Nanobody mutations against an HTH luxR-type protein

The target is an HTH luxR-type domain-containing protein from Oscillospiraceae.

Target sequence: MTGRAKRIYFLLKNKSKENETERAMILKTAEEILTLKQWLVFRMKINGERNKEIAKKCGVSEATISEHWVTGLEKVSESCKYMLPVLRFSAEKSEGGRFLCEEWNAL

Starting nanobody sequence: QVQLQESGGGLVQAGGSLRLSCAASGNTDSINSMGWYRQAPGKEREFVAAIWRRGSTFYADSVKGRFTISRDNAKNTVYLQMNSLKPEDTAVYYCASLGHDYWGQGTQVTVSS

Backbone model:
Amino acid sequence: MTGRAKRIYFLLKNKSKENETERAMILKTAEEILTLKQWLVFRMKINGERNKEIAKKCGVSEATISEHWVTGLEKVSESCKYMLPVLRFSAEKSEGGRFLCEEWNAL
Amino acid sequence: QVQLQESGGGLVQAGGSLRLSCAASGNTDSINSMGWYRQAPGKEREFVAAIWRRGSTFYADSVKGRFTISRDNAKNTVYLQMNSLKPEDTAVYYCASLGHDYWGQGTQVTVSS
Repeated sequence: MTGRAKRIYFLLKNKSKENETERAMILKTAEEILTLKQWLVFRMKINGERNKEIAKKCGVSEATISEHWVTGLEKVSESCKYMLPVLRFSAEKSEGGRFLCEEWNAL
Repeated sequence: QVQLQESGGGLVQAGGSLRLSCAASGNTDSINSMGWYRQAPGKEREFVAAIWRRGSTFYADSVKGRFTISRDNAKNTVYLQMNSLKPEDTAVYYCASLGHDYWGQGTQVTVSS
């Protein structure tokens, strides 16, 4: 279980101005390091599309989409490993940031 | 296994310019992104700018339009051109990789009013 990957996903979904720098840094990292397929899936997932919808659009199985998503998110997580401690990651410095991580863990 | 060395810091008057350099040595093939952070006395270290291997850049709002980050991949060196310097830019500037725990020793930048 990778808590960092879950926090990154929740951060990308949280559109508050306080997280804008962290979201932009994470998205730039993802665009740079992901394969084209991983990046396509990554963008659709953070925009709220479900695996079934993405699979239909791409003409592949949901399992293939899930693989691209999970693999891509873990790559991004590893590349952002030290970014979060030194950025003003307001979600992590506030009790709301801990709450977002706990919500992910409950899913 | 990667060492980062900053240079180019110093004392400059407000409105002036400085160019910082960060030379990377060792097994640099693993580094995809590099950036600059700064820390003023009594304050938390803060992000300044970053550059990725494919050329994307990103800047903190406080320096956008004044600072330019660039890289020379042949020399494994990242640069920070700092223009229109203000006293609030006074800090120790650190070069770092964004995805690894590699940090330079820091270089002092002091902007006098």

All structures and binding effects described here are computed predictions, not experimental measurements.

What does Arg53Ser/Gly99His do to the starting nanobody? The pair is predicted to boost binding greatly, and this mutant becomes the current lead. In CDR2, Arg53 only grazes target Glu32, whereas Ser53 hydrogen-bonds to it. In CDR3, Gly99 makes little contact, but His99 rests against target Thr29 and Ser79 and hydrogen-bonds to the Ser79 backbone. The ring probably fills space that glycine leaves empty, though either mutation could supply the gain.

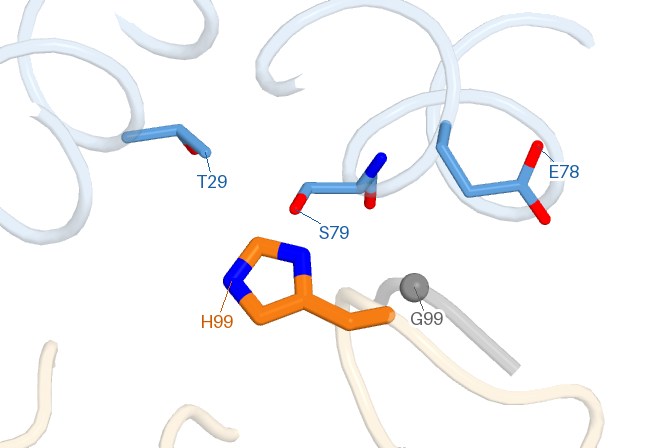
Gly99His beside target Thr29, Glu78 and Ser79, with the old residue in gray, the new one in orange and the target's residues in blue. In every panel, a dashed line is a polar contact in that particular model; only those that persist from model to model count as bonds in the text.

How does the current lead respond to Ser56Ile/Leu98Phe? This mutant is computed to be highly unfavorable and has no reliable bound structure. Isoleucine cannot keep the hydrogen bond from Ser56 in CDR2 to target Lys28, and phenylalanine may fit poorly where Leu98 in CDR3 meets target Met83.

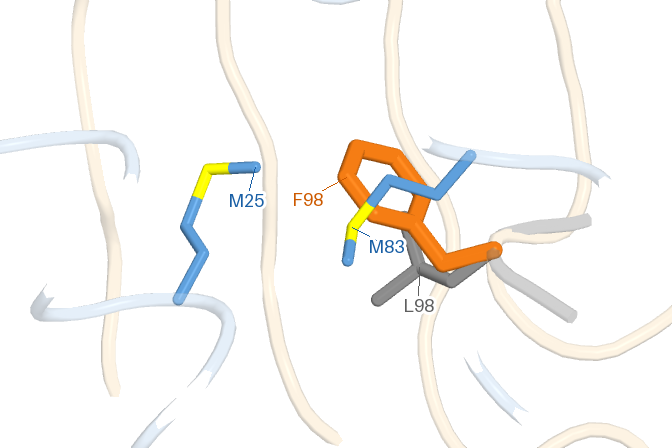
Leu98Phe with target Met25 and Met83.

What follows from Arg54Pro/Ser56Pro, both in CDR2? Predicted binding diminishes sharply, leaving the nanobody's placement uncertain. Arg54 holds target Glu32 through a salt bridge and a backbone hydrogen bond, while Ser56 bonds to target Lys28. Proline has no charge, hydroxyl or backbone NH to offer, and may also distort the loop.

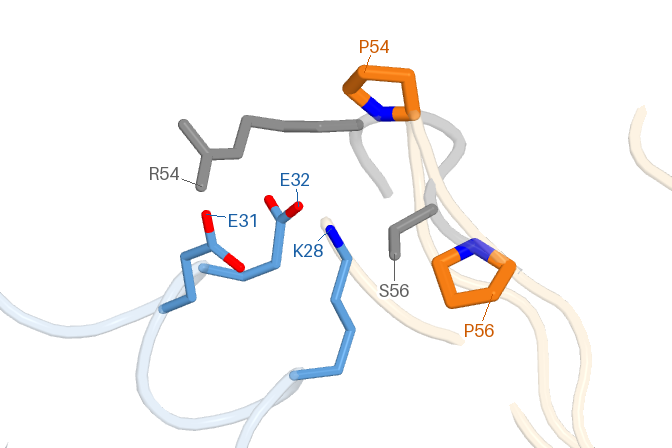
Arg54Pro/Ser56Pro near target Lys28, Glu31 and Glu32.

What happens when Trp52Asn/Phe58Leu replaces two CDR2 aromatics? The change is computed to be very unfavorable, and no trustworthy complex emerges. Trp52 lies against target Met25, Lys28 and Glu32 and hydrogen-bonds to Thr29, while Phe58 covers target Thr21, Ala24 and Met25. Smaller side chains probably cover this helical surface less well.

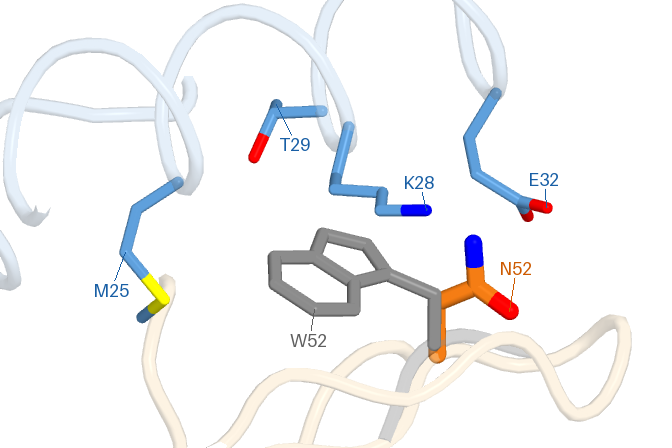
Trp52Asn overlaid on the current lead's pose, with target Met25, Lys28, Thr29 and Glu32.

How does Trp52Ser/His99Arg fare? It is predicted to diminish binding severely, with no clear binding mode. Serine lacks the broad ring that lies on the target helix, and the long, charged arginine may not reproduce histidine's fit at target Thr29 and Ser79.

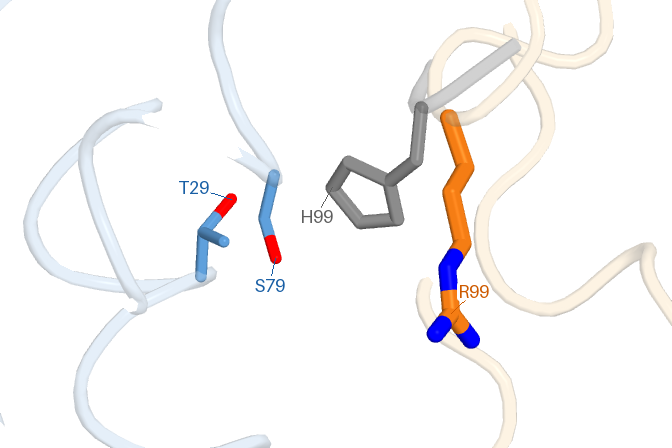
His99Arg overlaid on the current lead's pose, with target Thr29 and Ser79.

What is the effect of Ala50Asp alone? This CDR2 mutation is computed to be strongly unfavorable, and the complex cannot be modelled reliably. Alanine's methyl group touches target Met25, so the likely cost is forcing a charge against a nonpolar side chain.

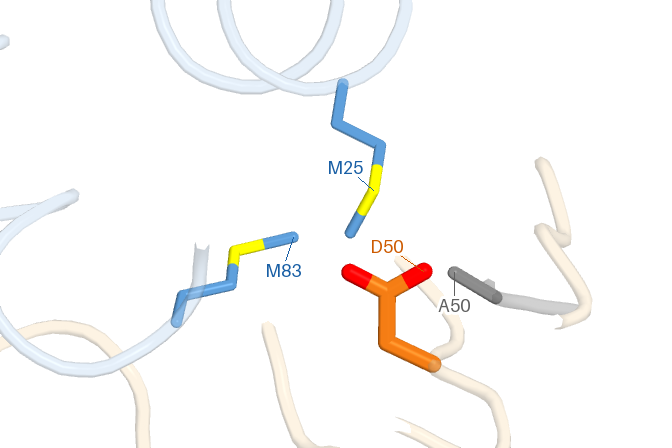
Ala50Asp with target Met25 and Met83.

What comes of Trp52Gln/Thr57Trp in CDR2? The pair is predicted to diminish binding greatly and yields no dependable structure. Thr57 only brushes target Lys28, so a tryptophan there seems poorly placed to replace the contacts of Trp52 with target Met25, Lys28, Thr29 and Glu32.

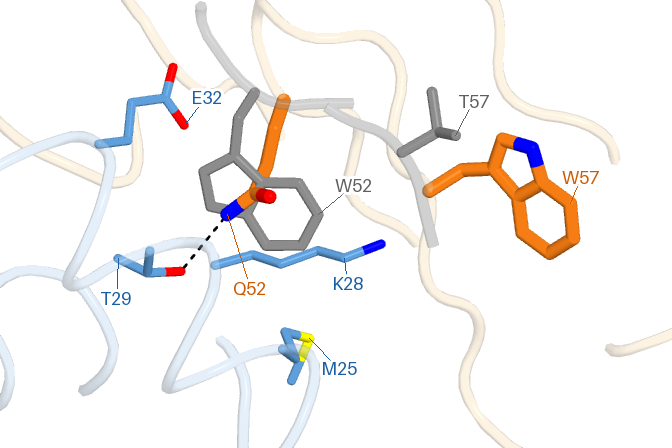
Trp52Gln/Thr57Trp beside target Met25, Lys28, Thr29 and Glu32.

How does Phe58Asn/Asp101Ile compare with the current lead? It is computed to be far less favorable, with an uncertain bound position. A small amide replaces the ring over target Thr21, Ala24 and Met25, plausibly sacrificing nonpolar contact. Asp101 in CDR3 sits against target Tyr82, so its replacement may also contribute.

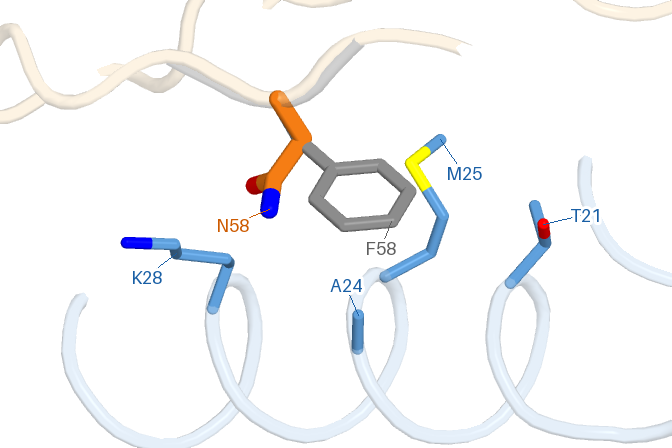
Phe58Asn overlaid on the current lead's pose, with target Thr21, Ala24, Met25 and Lys28.

What does Ser53Asn/Ser56Asp do? It is predicted to boost binding, and both mutations join the current lead. Asp56 turns the hydrogen bond with target Lys28 into a salt bridge, a plausible source of the gain, while Asn53 gives up serine's bond to target Glu32.

The nanobody also shifts, which complicates the credit. Its framework Tyr37 now touches target Met83 and bonds to that residue's backbone, and Trp52 moves its hydrogen bond from target Thr29 to Glu32. Framework Phe47 loses its packing against target Thr21, as does Arg54 against target Glu32.

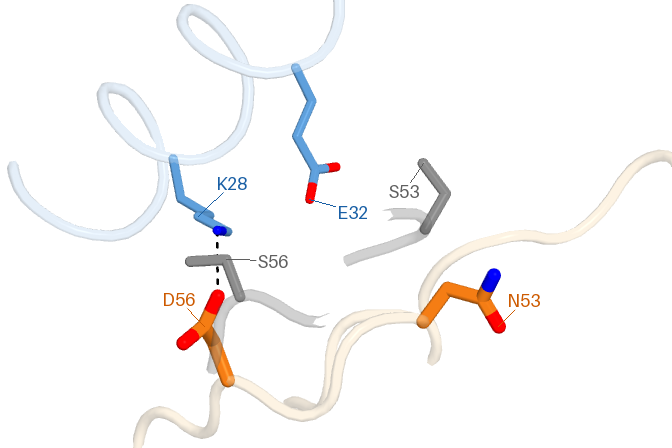
Ser53Asn/Ser56Asp with target Lys28 and Glu32.

What happens with Ala50Val/Asp56Tyr? The computed effect is very unfavorable, and no convincing complex forms. Neutral tyrosine cannot keep the salt bridge to target Lys28. Ala50 now only skims target Met25, but a branched valine might still crowd that spot.

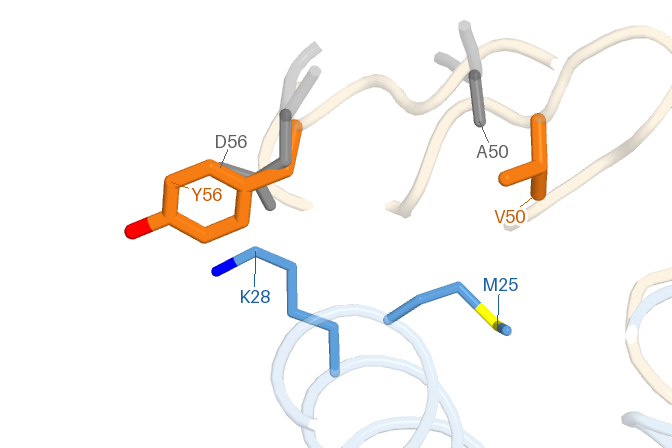
Ala50Val/Asp56Tyr near target Met25 and Lys28.

How does the interface take Trp52Ile/Phe58Ile? Binding is predicted to diminish steeply, with no well-defined placement. Together, the two aromatics cover target Ala24, Met25, Lys28, Glu32 and Met83. Isoleucine is also nonpolar, which suggests that size and flat shape matter at one or both positions.

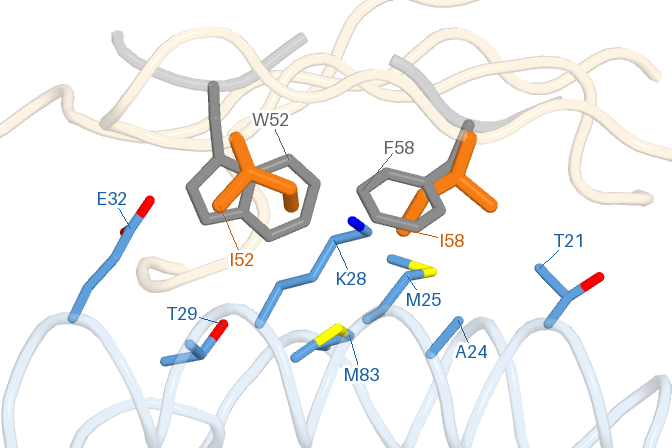
Trp52Ile/Phe58Ile with target Thr21, Ala24, Met25, Lys28, Thr29, Glu32 and Met83.

What results from Leu98Gly/His100Phe in CDR3? This mutant is computed to be highly unfavorable and cannot be placed with confidence. Leu98 meets target Met83 through side-chain contact and a hydrogen bond between backbones. Glycine removes that side chain and may loosen the loop. His100 hardly reaches target Tyr82, so the part played by its replacement is unclear.

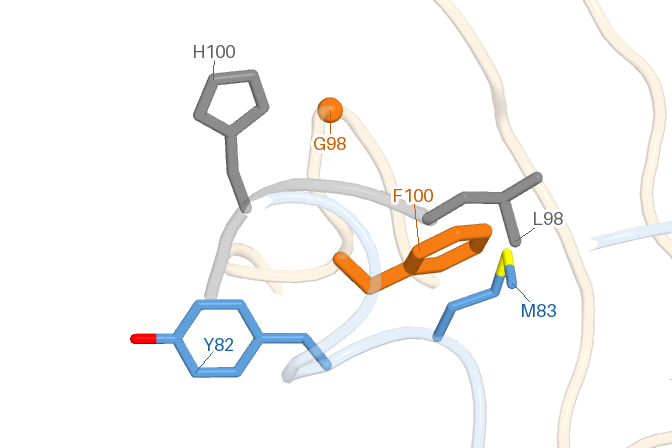
Leu98Gly/His100Phe overlaid on the current lead's pose, with target Tyr82 and Met83.

What about Tyr59Met/Leu98Asn? These mutations are predicted to diminish binding greatly, leaving the bound geometry unresolved. Tyr59 in CDR2 has only marginal contact with target Thr21, so the likelier cause is a polar amide replacing leucine beside the nonpolar target Met83.

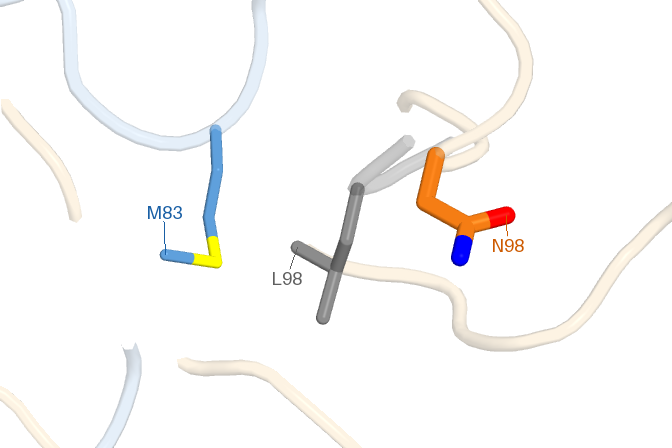
Leu98Asn overlaid on the current lead's pose, with target Met83.

How does Trp52Met/Leu98Tyr turn out? It is computed to be strongly unfavorable. Met52 touches target Met25, Lys28 and Thr29 but loses tryptophan's contacts with Glu32 and Met83. Tyr98 stays against target Met83 and hydrogen-bonds to Thr29, yet packing is lost between Tyr37 and target Met83 and between His99 and target Thr29. The new contacts apparently do not repay these losses.

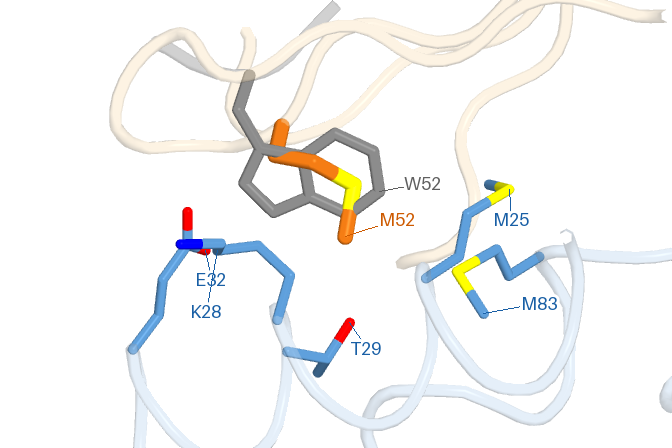
Trp52Met among target Met25, Lys28, Thr29, Glu32 and Met83.

What does Asp56Trp do by itself? It is predicted to diminish binding. Tryptophan spreads across target Lys28, Glu31 and Glu32 and nearby hydrogen bonds rearrange, but the salt bridge disappears, along with the packing of Tyr37 against target Met83. Charge pairing seems to be worth more here than added surface.

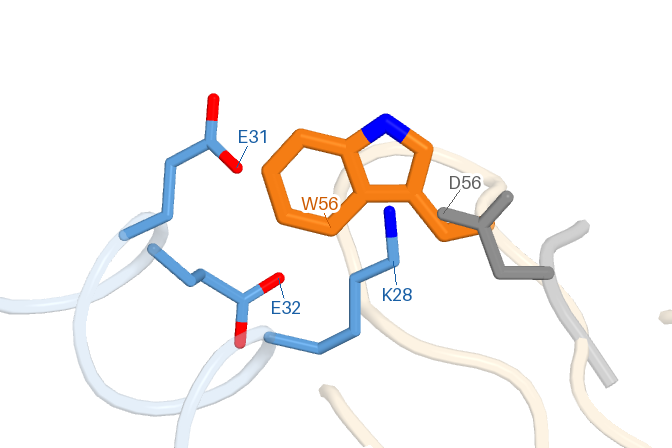
Asp56Trp beside target Lys28, Glu31 and Glu32.

What is the effect of Trp52Phe alone? The mutation is computed to be favorable and is carried into the current lead. Phe52 lies against target Met25, Lys28, Thr29 and Glu32, without tryptophan's hydrogen bond to Glu32 or its contact with Met83. That bond therefore looks dispensable, and the smaller ring may sit more neatly on the helix.

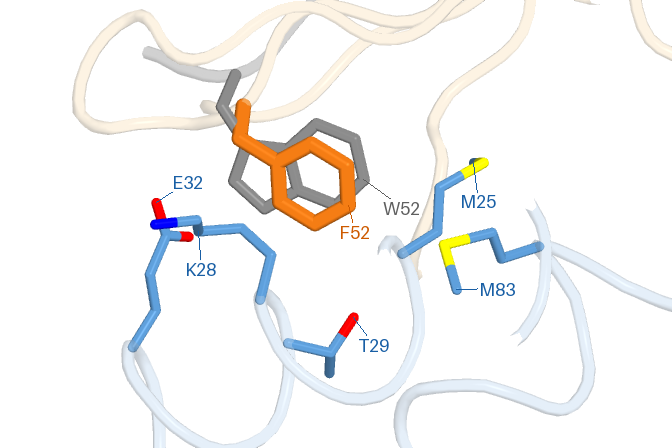
Trp52Phe among target Met25, Lys28, Thr29, Glu32 and Met83.

What follows from Phe58Gly/Leu98Phe? Predicted binding diminishes sharply. Gly58 retains almost none of the ring's contact with target Ala24, Met25 and Lys28, and Phe98 meets target Thr29 and Ile33 instead of Met83. The nanobody shifts, gaining framework contacts with target Tyr82, while Tyr37 loses its bond to target Met83, Phe52 leaves target Met25 and His99 leaves target Thr29. The new arrangement appears to be a poor trade.

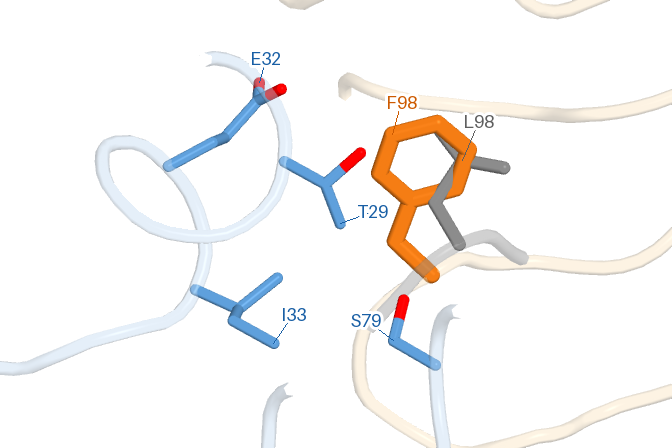
Leu98Phe with target Thr29, Glu32, Ile33 and Ser79, with the current lead overlaid on the mutant's pose.

How does Asp56Ser/His99Tyr fare? The pair is computed to be unfavorable. Ser56 offers target Lys28 a hydrogen bond in place of a salt bridge. Tyr99 touches target Thr29, Ile33 and Ser79 and bonds to Glu32, but lacks histidine's bond to the Ser79 backbone. Either loss could explain the result.

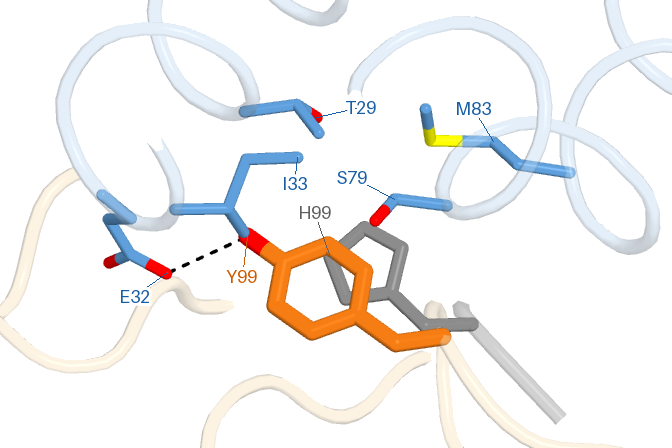
His99Tyr with target Thr29, Glu32, Ile33, Ser79 and Met83.

The best design overall carries Trp52Phe/Arg53Asn/Ser56Asp/Gly99His. Together these mutations are predicted to boost binding greatly over the starting nanobody, and the interface is modelled with confidence.

Its sequence: QVQLQESGGGLVQAGGSLRLSCAASGNTDSINSMGWYRQAPGKEREFVAAIFNRGDTFYADSVKGRFTISRDNAKNTVYLQMNSLKPEDTAVYYCASLHHDYWGQGTQVTVSS

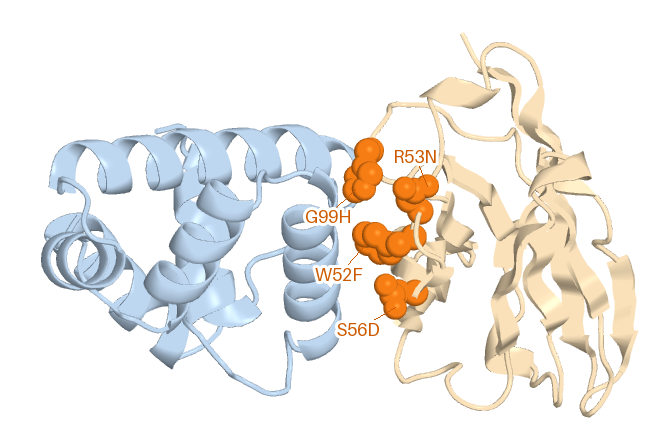
The whole final complex, with the target in pale blue, the nanobody in pale orange and the side chains that differ from the start as orange spheres.

Against this target, the predictions favor a binder that lays aromatic rings along the helical surface from Ala24 to Glu32. Phenylalanine does best among the residues tried at nanobody positions 52 and 58, with Phe47 alongside on target Met25. Polar partners complete this patch: a negative charge at position 56 for target Lys28, and the backbone of Arg54 for target Glu32. In CDR3, the predictions favor Leu98 against target Met83 and His99 between target Thr29 and Ser79, while Asp101 meets target Tyr82 and framework Tyr37 bonds to the backbone of target Met83.

The predictions argue against aspartate at nanobody position 50 and a bulky neutral residue at 56. They also disfavor nonaromatic residues at 52 or 58, prolines at 54 and 56, and replacing Leu98, although those lessons rest on paired mutations.